# A nanobody against bacterial RecX

The target, the bacterial regulatory protein RecX: MQVVNINYSKSKEVFEVVFEDETRLLLNYNIFEKYKVSVDMDFSEAEILEMKYFSDIERAKSRAINYISGKLKTKYEVRLKLKENGFAEDIIDEVLDILEKEEYLNDRVYCEIFIEDKKN

The starting nanobody: QVQLVESGGGSVQAGGSLRLSCAASGQTDSILFMGWFRQAPGKEREGVAALMTPIDRTYYADSVKGRFTVSLDNAKNTVYLQMNSLKPEDTALYYCAAAESATKPYLGPEQYDYWGQGTQVTVSA

The predicted pose of the binder on its target:
């Protein structure tokens, strides 16, 4: 499937890649550069799905980190937020695993902080 | 809409250098490309250099490659053209241009939606 046009939003930090069948793919900067996306390039259906998957992961992770940075959250709260933003369940599951491994989320620490706040 | 204002033109002897600036203002959120074009008397407008604003992809005409460098200051929405080793054949009216979408060719004037009024560059022998 051939790329016929590329649009950009600075405020949303996304490229909109338009294919010859008029389908559209939103990519973040990193995935756009990794795949060297340019007009007249031809991508297979498998490559398009791969780009979407990795871009969705990075975009969902960024959204979640911004949400957590405002206030400590549980995994359940972050899941609900990402669902509201329209991310698929497999993307959300992967992002929650990443965030827990990177120590952005810890439900045990959340419970400890919540209990301490209530004592006072 | 987008407004483009060039500056930095002038007269210089062959072998000299000039730096052109182009400040973009208005609704710049969707600008994907900025570039420089030139038109000498009696000739058609030709692409000189361009860049994709969100990322570091640059494009140069063969006649200026190695001598000219295009760059962007994102904070100021300002594109620059550093012109070194200038030759009399570089004498032209230089235009800044911007585009909201990408189609090929990236140095083609039909790619670009917005244009400045131009700044004169004169290179004497």
């Amino acid at each position: 499937m051939q790329v016929v046009n590329i649009n950009y939003s600075k405020s949303k930090e996304v490229f909109e890649v338009v294919f010859e069948d008029e389908t559209r793919l939103l990519l973040n900067y990193n995935i756009f550069e990794k795949y060297k996306v340019s007009v007249d390039m031809d991508f297979s259906e498998a490559e398009i799905l791969e780009m979407k998957y990795f871009s969705d992961i990075e975009r969902a992770k960024s959204r979640a980190i911004n949400y957590i940075s405002g206030k400590l959250k549980t995994k359940y709260e972050v899941r609900l937020k990402l669902k509201e933003n329209g991310f698929a369940e497999d993307i959300i599951d992967e992002v929650l695993d990443i965030l827990e491994k990177e120590e952005y989320l810890n439900d045990r620490v959340y419970c400890e902080i919540f209990i301490e706040d209530k004592k006072n | 809409q987008v407004q483009l204002v060039e500056s930095g033109g002038g007269s210089v002897q062959a072998g000299g250098s000039l730096r052109l600036s182009c400040a973009a203002s208005g609704q710049t959120d969707s600008i994907l490309f900025m570039g420089w074009f030139r038109q000498a008397p009696g000739k058609e407008r030709e692409g000189v250099a361009a860049l994709m604003t969100p990322i570091d992809r640059t494009y140069y005409a063969d006649s200026v490659k190695g001598r000219f460098t295009v760059s962007l200051d994102n904070a100021k929405n300002t594109v620059y053209l550093q012109m070194n080793s200038l030759k009399p054949e570089d004498t032209a009216l230089y235009y800044c241009a911007a585009a909201e979408s990408a189609t090929k060719p990236y140095l083609g004037p039909e790619q670009y939606d917005y244009w400045g009024q131009g700044t004169q560059v004169t290179v004497s022998a």

The site on RecX combines a strand surface (V4 to S9, plus F15), a helix (Y29, F32 and E33) and loop residues (K10 and K36 to V39). Numbering is sequential along each chain, with no antibody scheme. All structures and effects on binding here are computed, not measured.

At the start, the binder's CDR1 sets L32 against target I6, Y8 and F15, while its D29 hydrogen-bonds along target S9 to S11. In CDR2, P54 rests on target Y8 and F15, and M52, I55 and R57 on target F32. R57 also forms a salt bridge with target E33 and a hydrogen bond to the V37 backbone. In CDR3, A102 pairs backbone to backbone with target I6, and Y106 hydrogen-bonds to target S38.

Every substitution is in the binder, and each design is built on and compared with the current lead, initially the starting nanobody.

## The helix face and its flanks

If I55→L + A102→N is tested, it should come out level with the current lead. L55 adds target F15 to its helix contacts, and N102 keeps the pairing with I6 while engaging N5 and V39. Binder Y106 loses its bond to S38, which may cancel these gains. Neither substitution is kept.

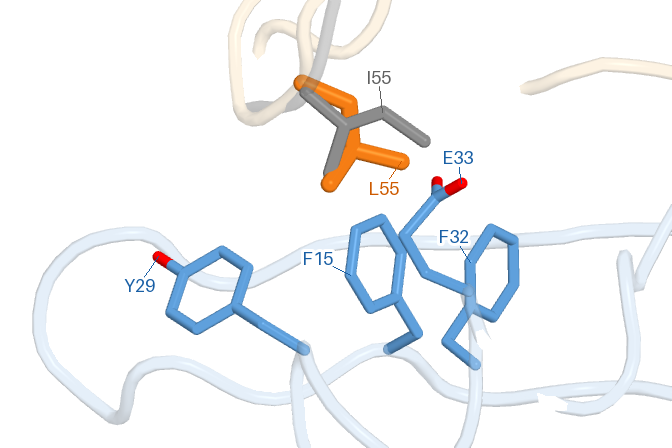
I55→L beside target F15, Y29, F32 and E33, with the old side chain gray, the new one orange and target residues blue. In every panel, a dashed line is a polar contact in that particular model; only those that persist from model to model count as bonds in the text.

For I31→F + E100→L + A102→V, the computed verdict is detrimental. Binder positions 31 and 100 only graze the target before and after. V102 loses the backbone bond to target I6, and Y106 its bond to S38. A β-branched side chain may fit poorly so close to the target strand.

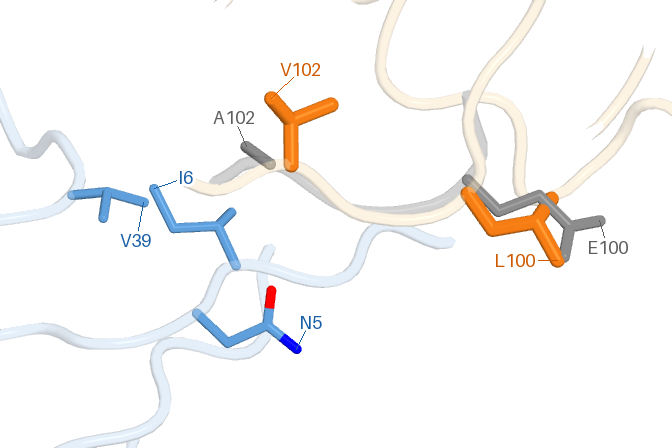
A102→V and E100→L with target N5, I6 and V39.

With S30→N + I55→V, the binder is predicted to grip RecX more tightly. Where serine only brushed target Y8, the longer N30 hydrogen-bonds to its backbone. V55 is smaller than isoleucine yet adds target Y29 to F32 and E33, and binder R57 gains contact with K36. Either substitution could be responsible, and both enter the current lead.

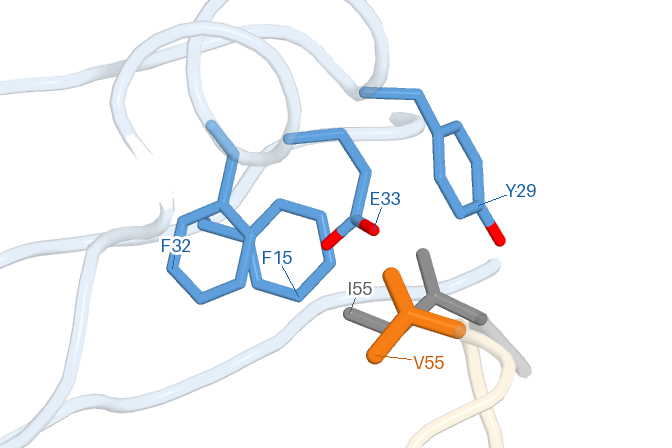
I55→V with target F15, Y29, F32 and E33.

The modelled interface after D29→W + V55→N is far less stable. No reliable pose emerges, so contacts cannot explain it. Tryptophan lacks the carboxylate that suited the target's polar S9 to S11 stretch, and asparagine puts an amide beside its aromatic rings. Either might be costly.

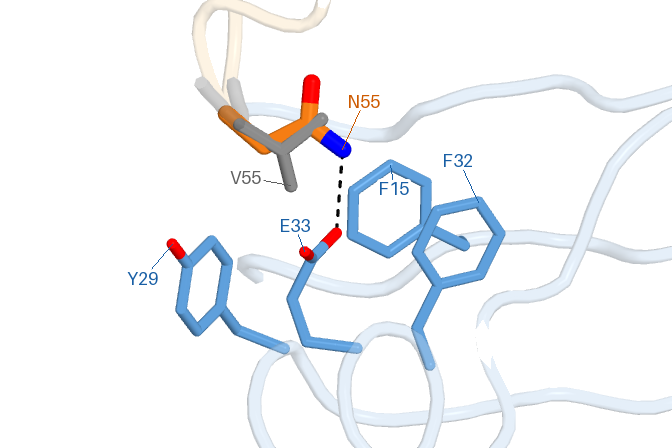
V55→N with target F15, Y29, F32 and E33.

Predicted binding of D29→T + R57→Y falls far short of the current lead. T29 merely leans on target K10, without aspartate's hydrogen bonds, and binder N30 lets go of the Y8 backbone. Y57 lies against the helix and reaches the backbone of target E33, but loses the salt bridge and the bond to V37. New packing elsewhere apparently cannot repay these polar losses.

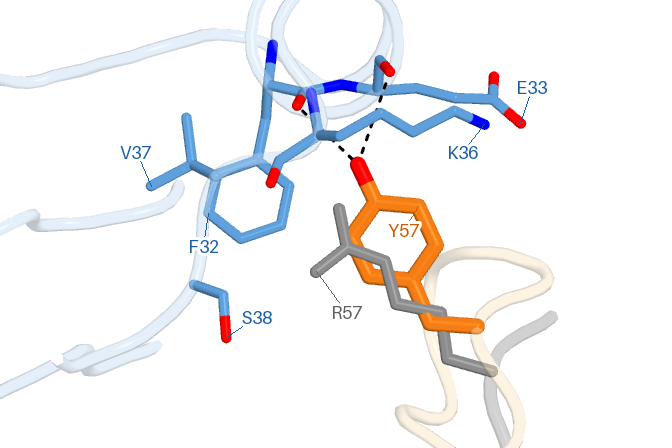
R57→Y with target F32, E33, K36, V37 and S38.

## The strand edge and the neighbouring loop

Predicted affinity improves with A102→Y + Y106→T. Y102 keeps the backbone pairing and lays its ring on target I6, S38 and V39. T106 gives up the old tyrosine's contacts with S38 and V39, so the aromatic ring serving this loop has effectively moved to position 102, perhaps a better anchor. Binder R57 gains a bond to S38, while V55 trades target Y29 and F32 for F15. This becomes the current lead.

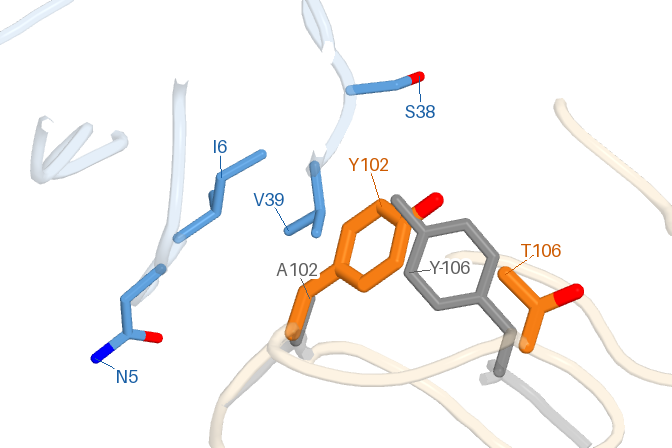
A102→Y and Y106→T with target N5, I6, S38 and V39.

V55→N + S101→L should come out behind the current lead. N55 hydrogen-bonds to target E33 and touches Y29 but leaves F15, while L101 presses on target N5 and N7, which serine only skimmed. The likely trouble is mismatched chemistry, with an amide among aromatic rings and a hydrocarbon against amides.

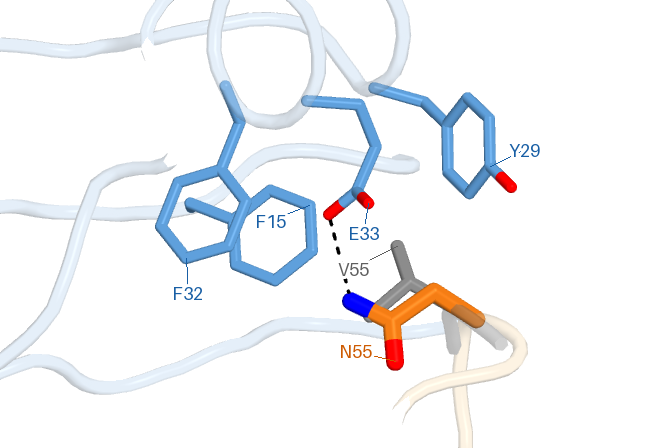
V55→N beside target F15, Y29, F32 and E33.

E100→R + Y102→F is computed to be inconsequential, and the current lead stands. F102 reproduces tyrosine's contacts with target I6, S38 and V39, suggesting that the ring matters more than the hydroxyl. Binder position 100 stays at the fringe of the strand despite its reversed charge.

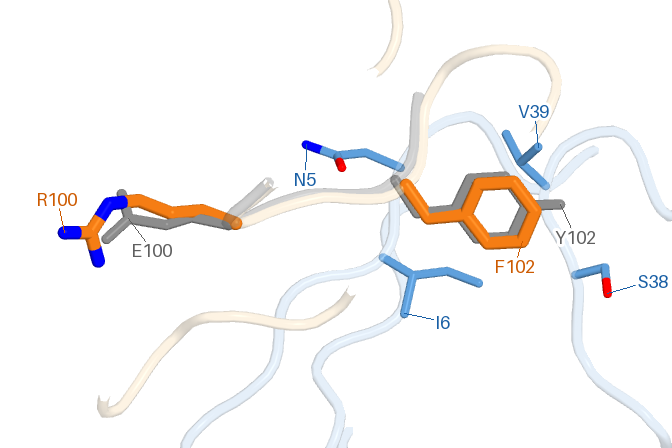
Y102→F and E100→R with target N5, I6, S38 and V39.

Once N30→Q + P54→S + S101→W is made, the binder is expected to hold RecX far more loosely. Q30 loses the bond to the target's Y8 backbone. S54 still meets Y8 and F15 but loses Y29, along with proline's restraint on the loop. W101 covers target N5 to N7, and binder V55 regains Y29 and F32, yet this extra contact does not rescue the design.

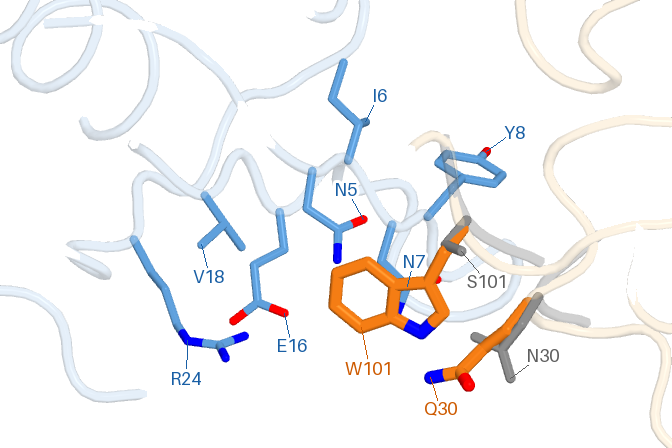
S101→W and N30→Q with target residues including N5, I6, N7 and Y8.

After T53→V + R57→T + E100→I, the predicted interface is less stable. Binder positions 53 and 100 had little contact to lose. The short, neutral T57, however, gives up everything arginine did at target F32, E33, V37 and S38. That is the likeliest cause, and new bonds from binder Y102 to N5 and S38 do not compensate.

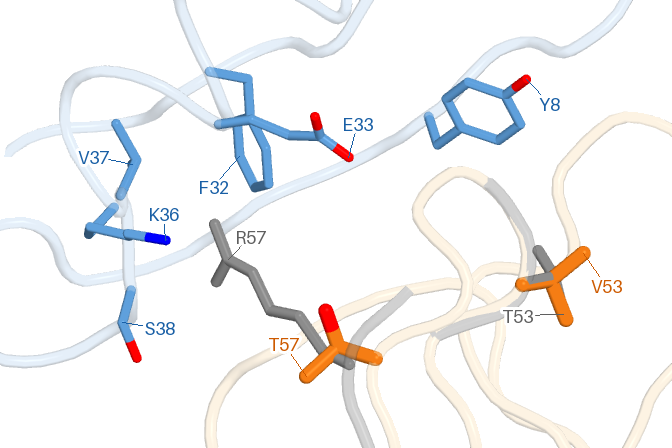
R57→T and T53→V with target Y8, F32, E33, K36, V37 and S38.

## The aromatic patch and its polar rim

In modelled binding, L32→Y + Y102→F badly underperforms the current lead. The complex has no dependable pose. Since F102 was tolerated earlier, suspicion falls on binder Y32, whose larger, hydroxyl-tipped ring may not fit where leucine nestled against target I6, Y8 and F15.

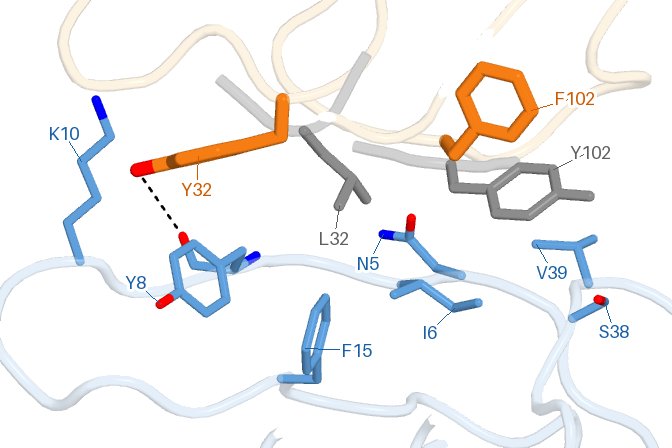
Y102→F and L32→Y with target N5, I6, Y8, K10, F15, S38 and V39.

Expected affinity is severely compromised by R57→E + T103→I. Again the pose is uncertain, leaving only chemistry to go on. Glutamate would face target E33 with a like charge where arginine made a salt bridge, and isoleucine removes a hydroxyl from the residue resting on target N5.

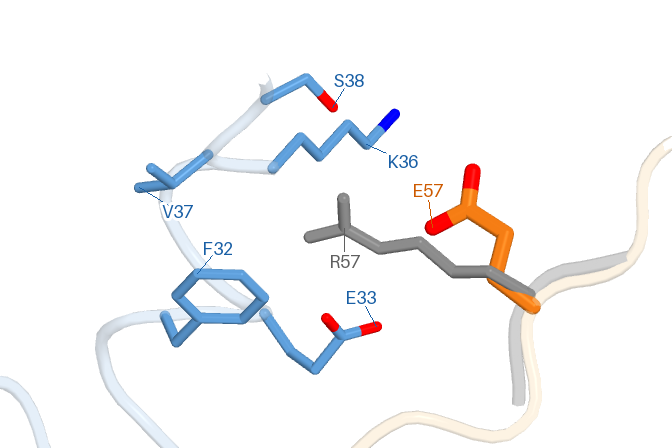
R57→E, laid onto the earlier design's pose, with target F32, E33, K36, V37 and S38.

If E100→F + Y102→W + G108→S is tested, it should come out ahead, and it becomes the current lead. W102 keeps the backbone pairing and the same target partners, I6, S38 and V39, possibly covering them more fully. F100 remains peripheral, and S108 has no lasting target contact. In CDR1, N30 now bonds to the target's K10 backbone, while D29 sheds bonds along S9 to S11. The contacts do not clearly account for the gain.

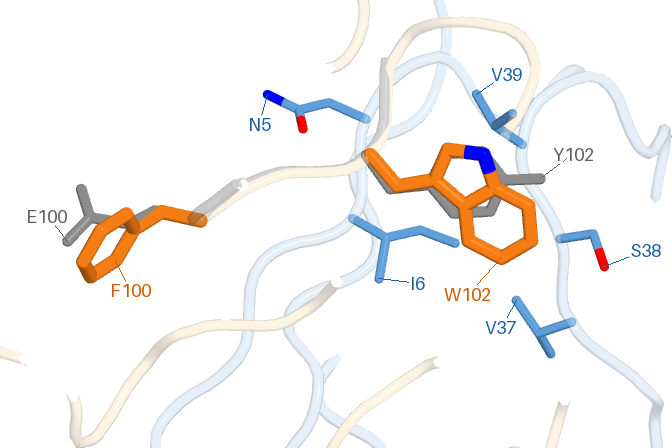
Y102→W and E100→F with target N5, I6, V37, S38 and V39.

The computed verdict on V55→F + W102→Q + D113→G is strongly detrimental. Q102 keeps the backbone pairing and hydrogen-bonds to target S38 and V39, but no longer packs against I6. F55 touches more of the helix, yet its binder neighbours P54 and R57 lose target Y29 and F32, which hints at crowding. Binder L32 also leaves I6, while position 113 stays off the interface.

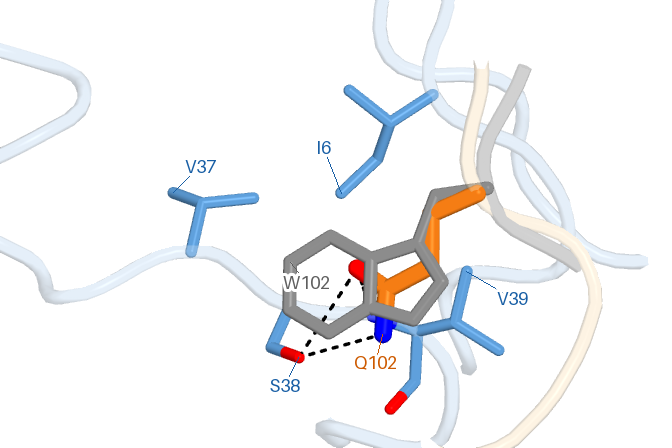
W102→Q with target I6, V37, S38 and V39.

N30→I + R57→W + S101→I is predicted to loosen the grip greatly. With no trustworthy pose, the cause is open. All three replace polar side chains with hydrophobic ones, removing the amide beside target K10, the positive charge facing E33 and the hydroxyl near N5 and N7.

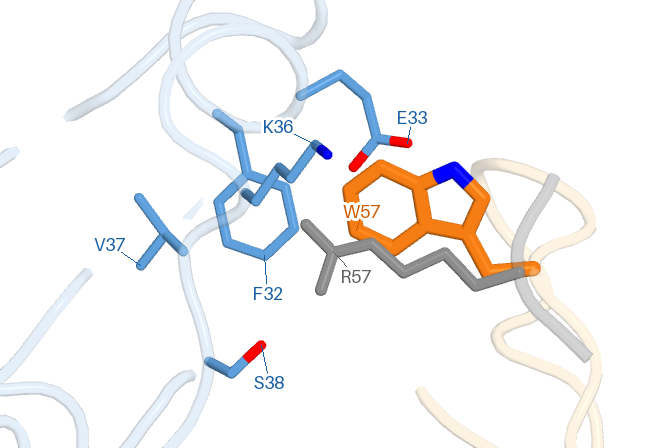
R57→W, laid onto the earlier design's pose, with target F32, E33, K36, V37 and S38.

The modelled interface after N30→Q + L32→F is less stable. Q30 loses asparagine's hold on target Y8 and K10, so the extra methylene may again misplace the amide. Binder F32 keeps leucine's partners and adds target N7, while contact with target Y29 passes from binder P54 to V55. The larger ring is accommodated, though it may share the blame.

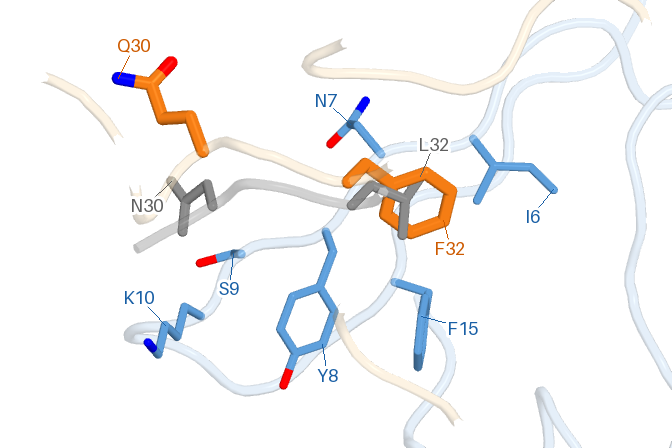
L32→F and N30→Q with target I6, N7, Y8, S9, K10 and F15.

Predicted binding of P54→F + W102→L trails the current lead by a wide margin. F54 retains target Y8 and F15 but loses Y29, and L102 keeps the backbone pairing but loses S38. Binder L32 slips off Y8 and R57 off S38, although V55 gains helix contacts. Losing proline's rigidity or tryptophan's breadth could each unsettle the fit.

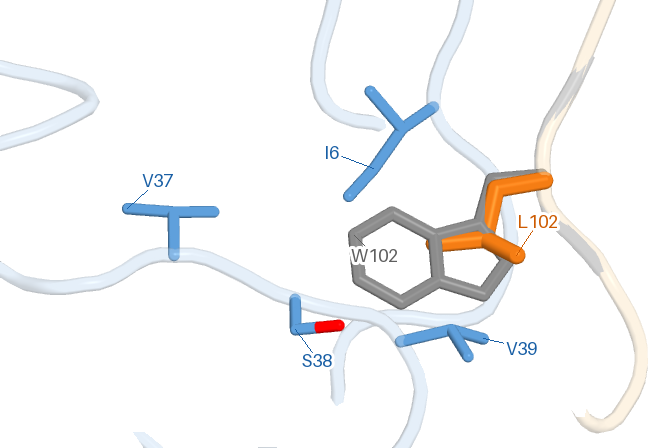
W102→L with target I6, V37, S38 and V39.

## What RecX asks of a binder

The best design carries S30→N + I55→V + E100→F + A102→W + Y106→T + G108→S. Its predicted binding is far better than the starting nanobody's, and its interface is modelled with confidence.

Its sequence: QVQLVESGGGSVQAGGSLRLSCAASGQTDNILFMGWFRQAPGKEREGVAALMTPVDRTYYADSVKGRFTVSLDNAKNTVYLQMNSLKPEDTALYYCAAAFSWTKPTLSPEQYDYWGQGTQVTVSA

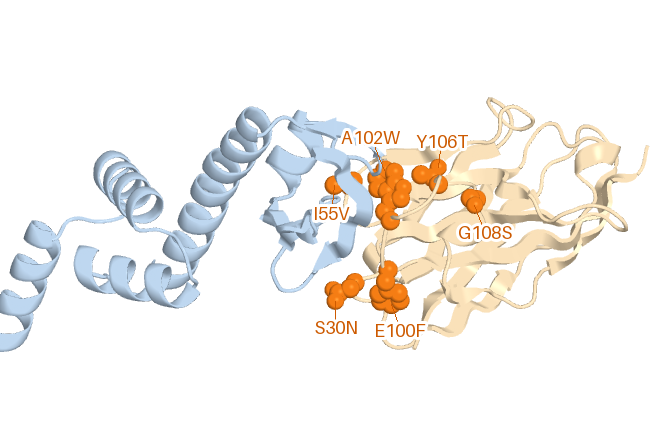
The whole final complex, with RecX pale blue, the binder pale orange and side chains that differ from the start as orange spheres.

Substitutions always came in groups, so preferences at single positions remain inferences. At binder position 102, the predictions favor an aromatic ring over target I6, S38 and V39, with the backbone paired to I6. At 57 they favor arginine, which packs on the helix, pairs with target E33 and hydrogen-bonds to the following loop. Every design that replaced it fell behind.

Between these anchors, they favor modest hydrophobic side chains in the binder: L32, P54 and V55 on the patch around target F15, with M52 on target F32. At the rim they favor small polar ones, with binder N30 reaching the target backbone, D29 beside K10 and T103 against N5. Binder position 100 accepts varied chemistry and makes little contact.

The predictions argue against negative charge facing target E33, large hydrophobic groups at binder position 101, lengthening N30 to glutamine, and extra aromatic bulk at binder positions 32, 54 and 55.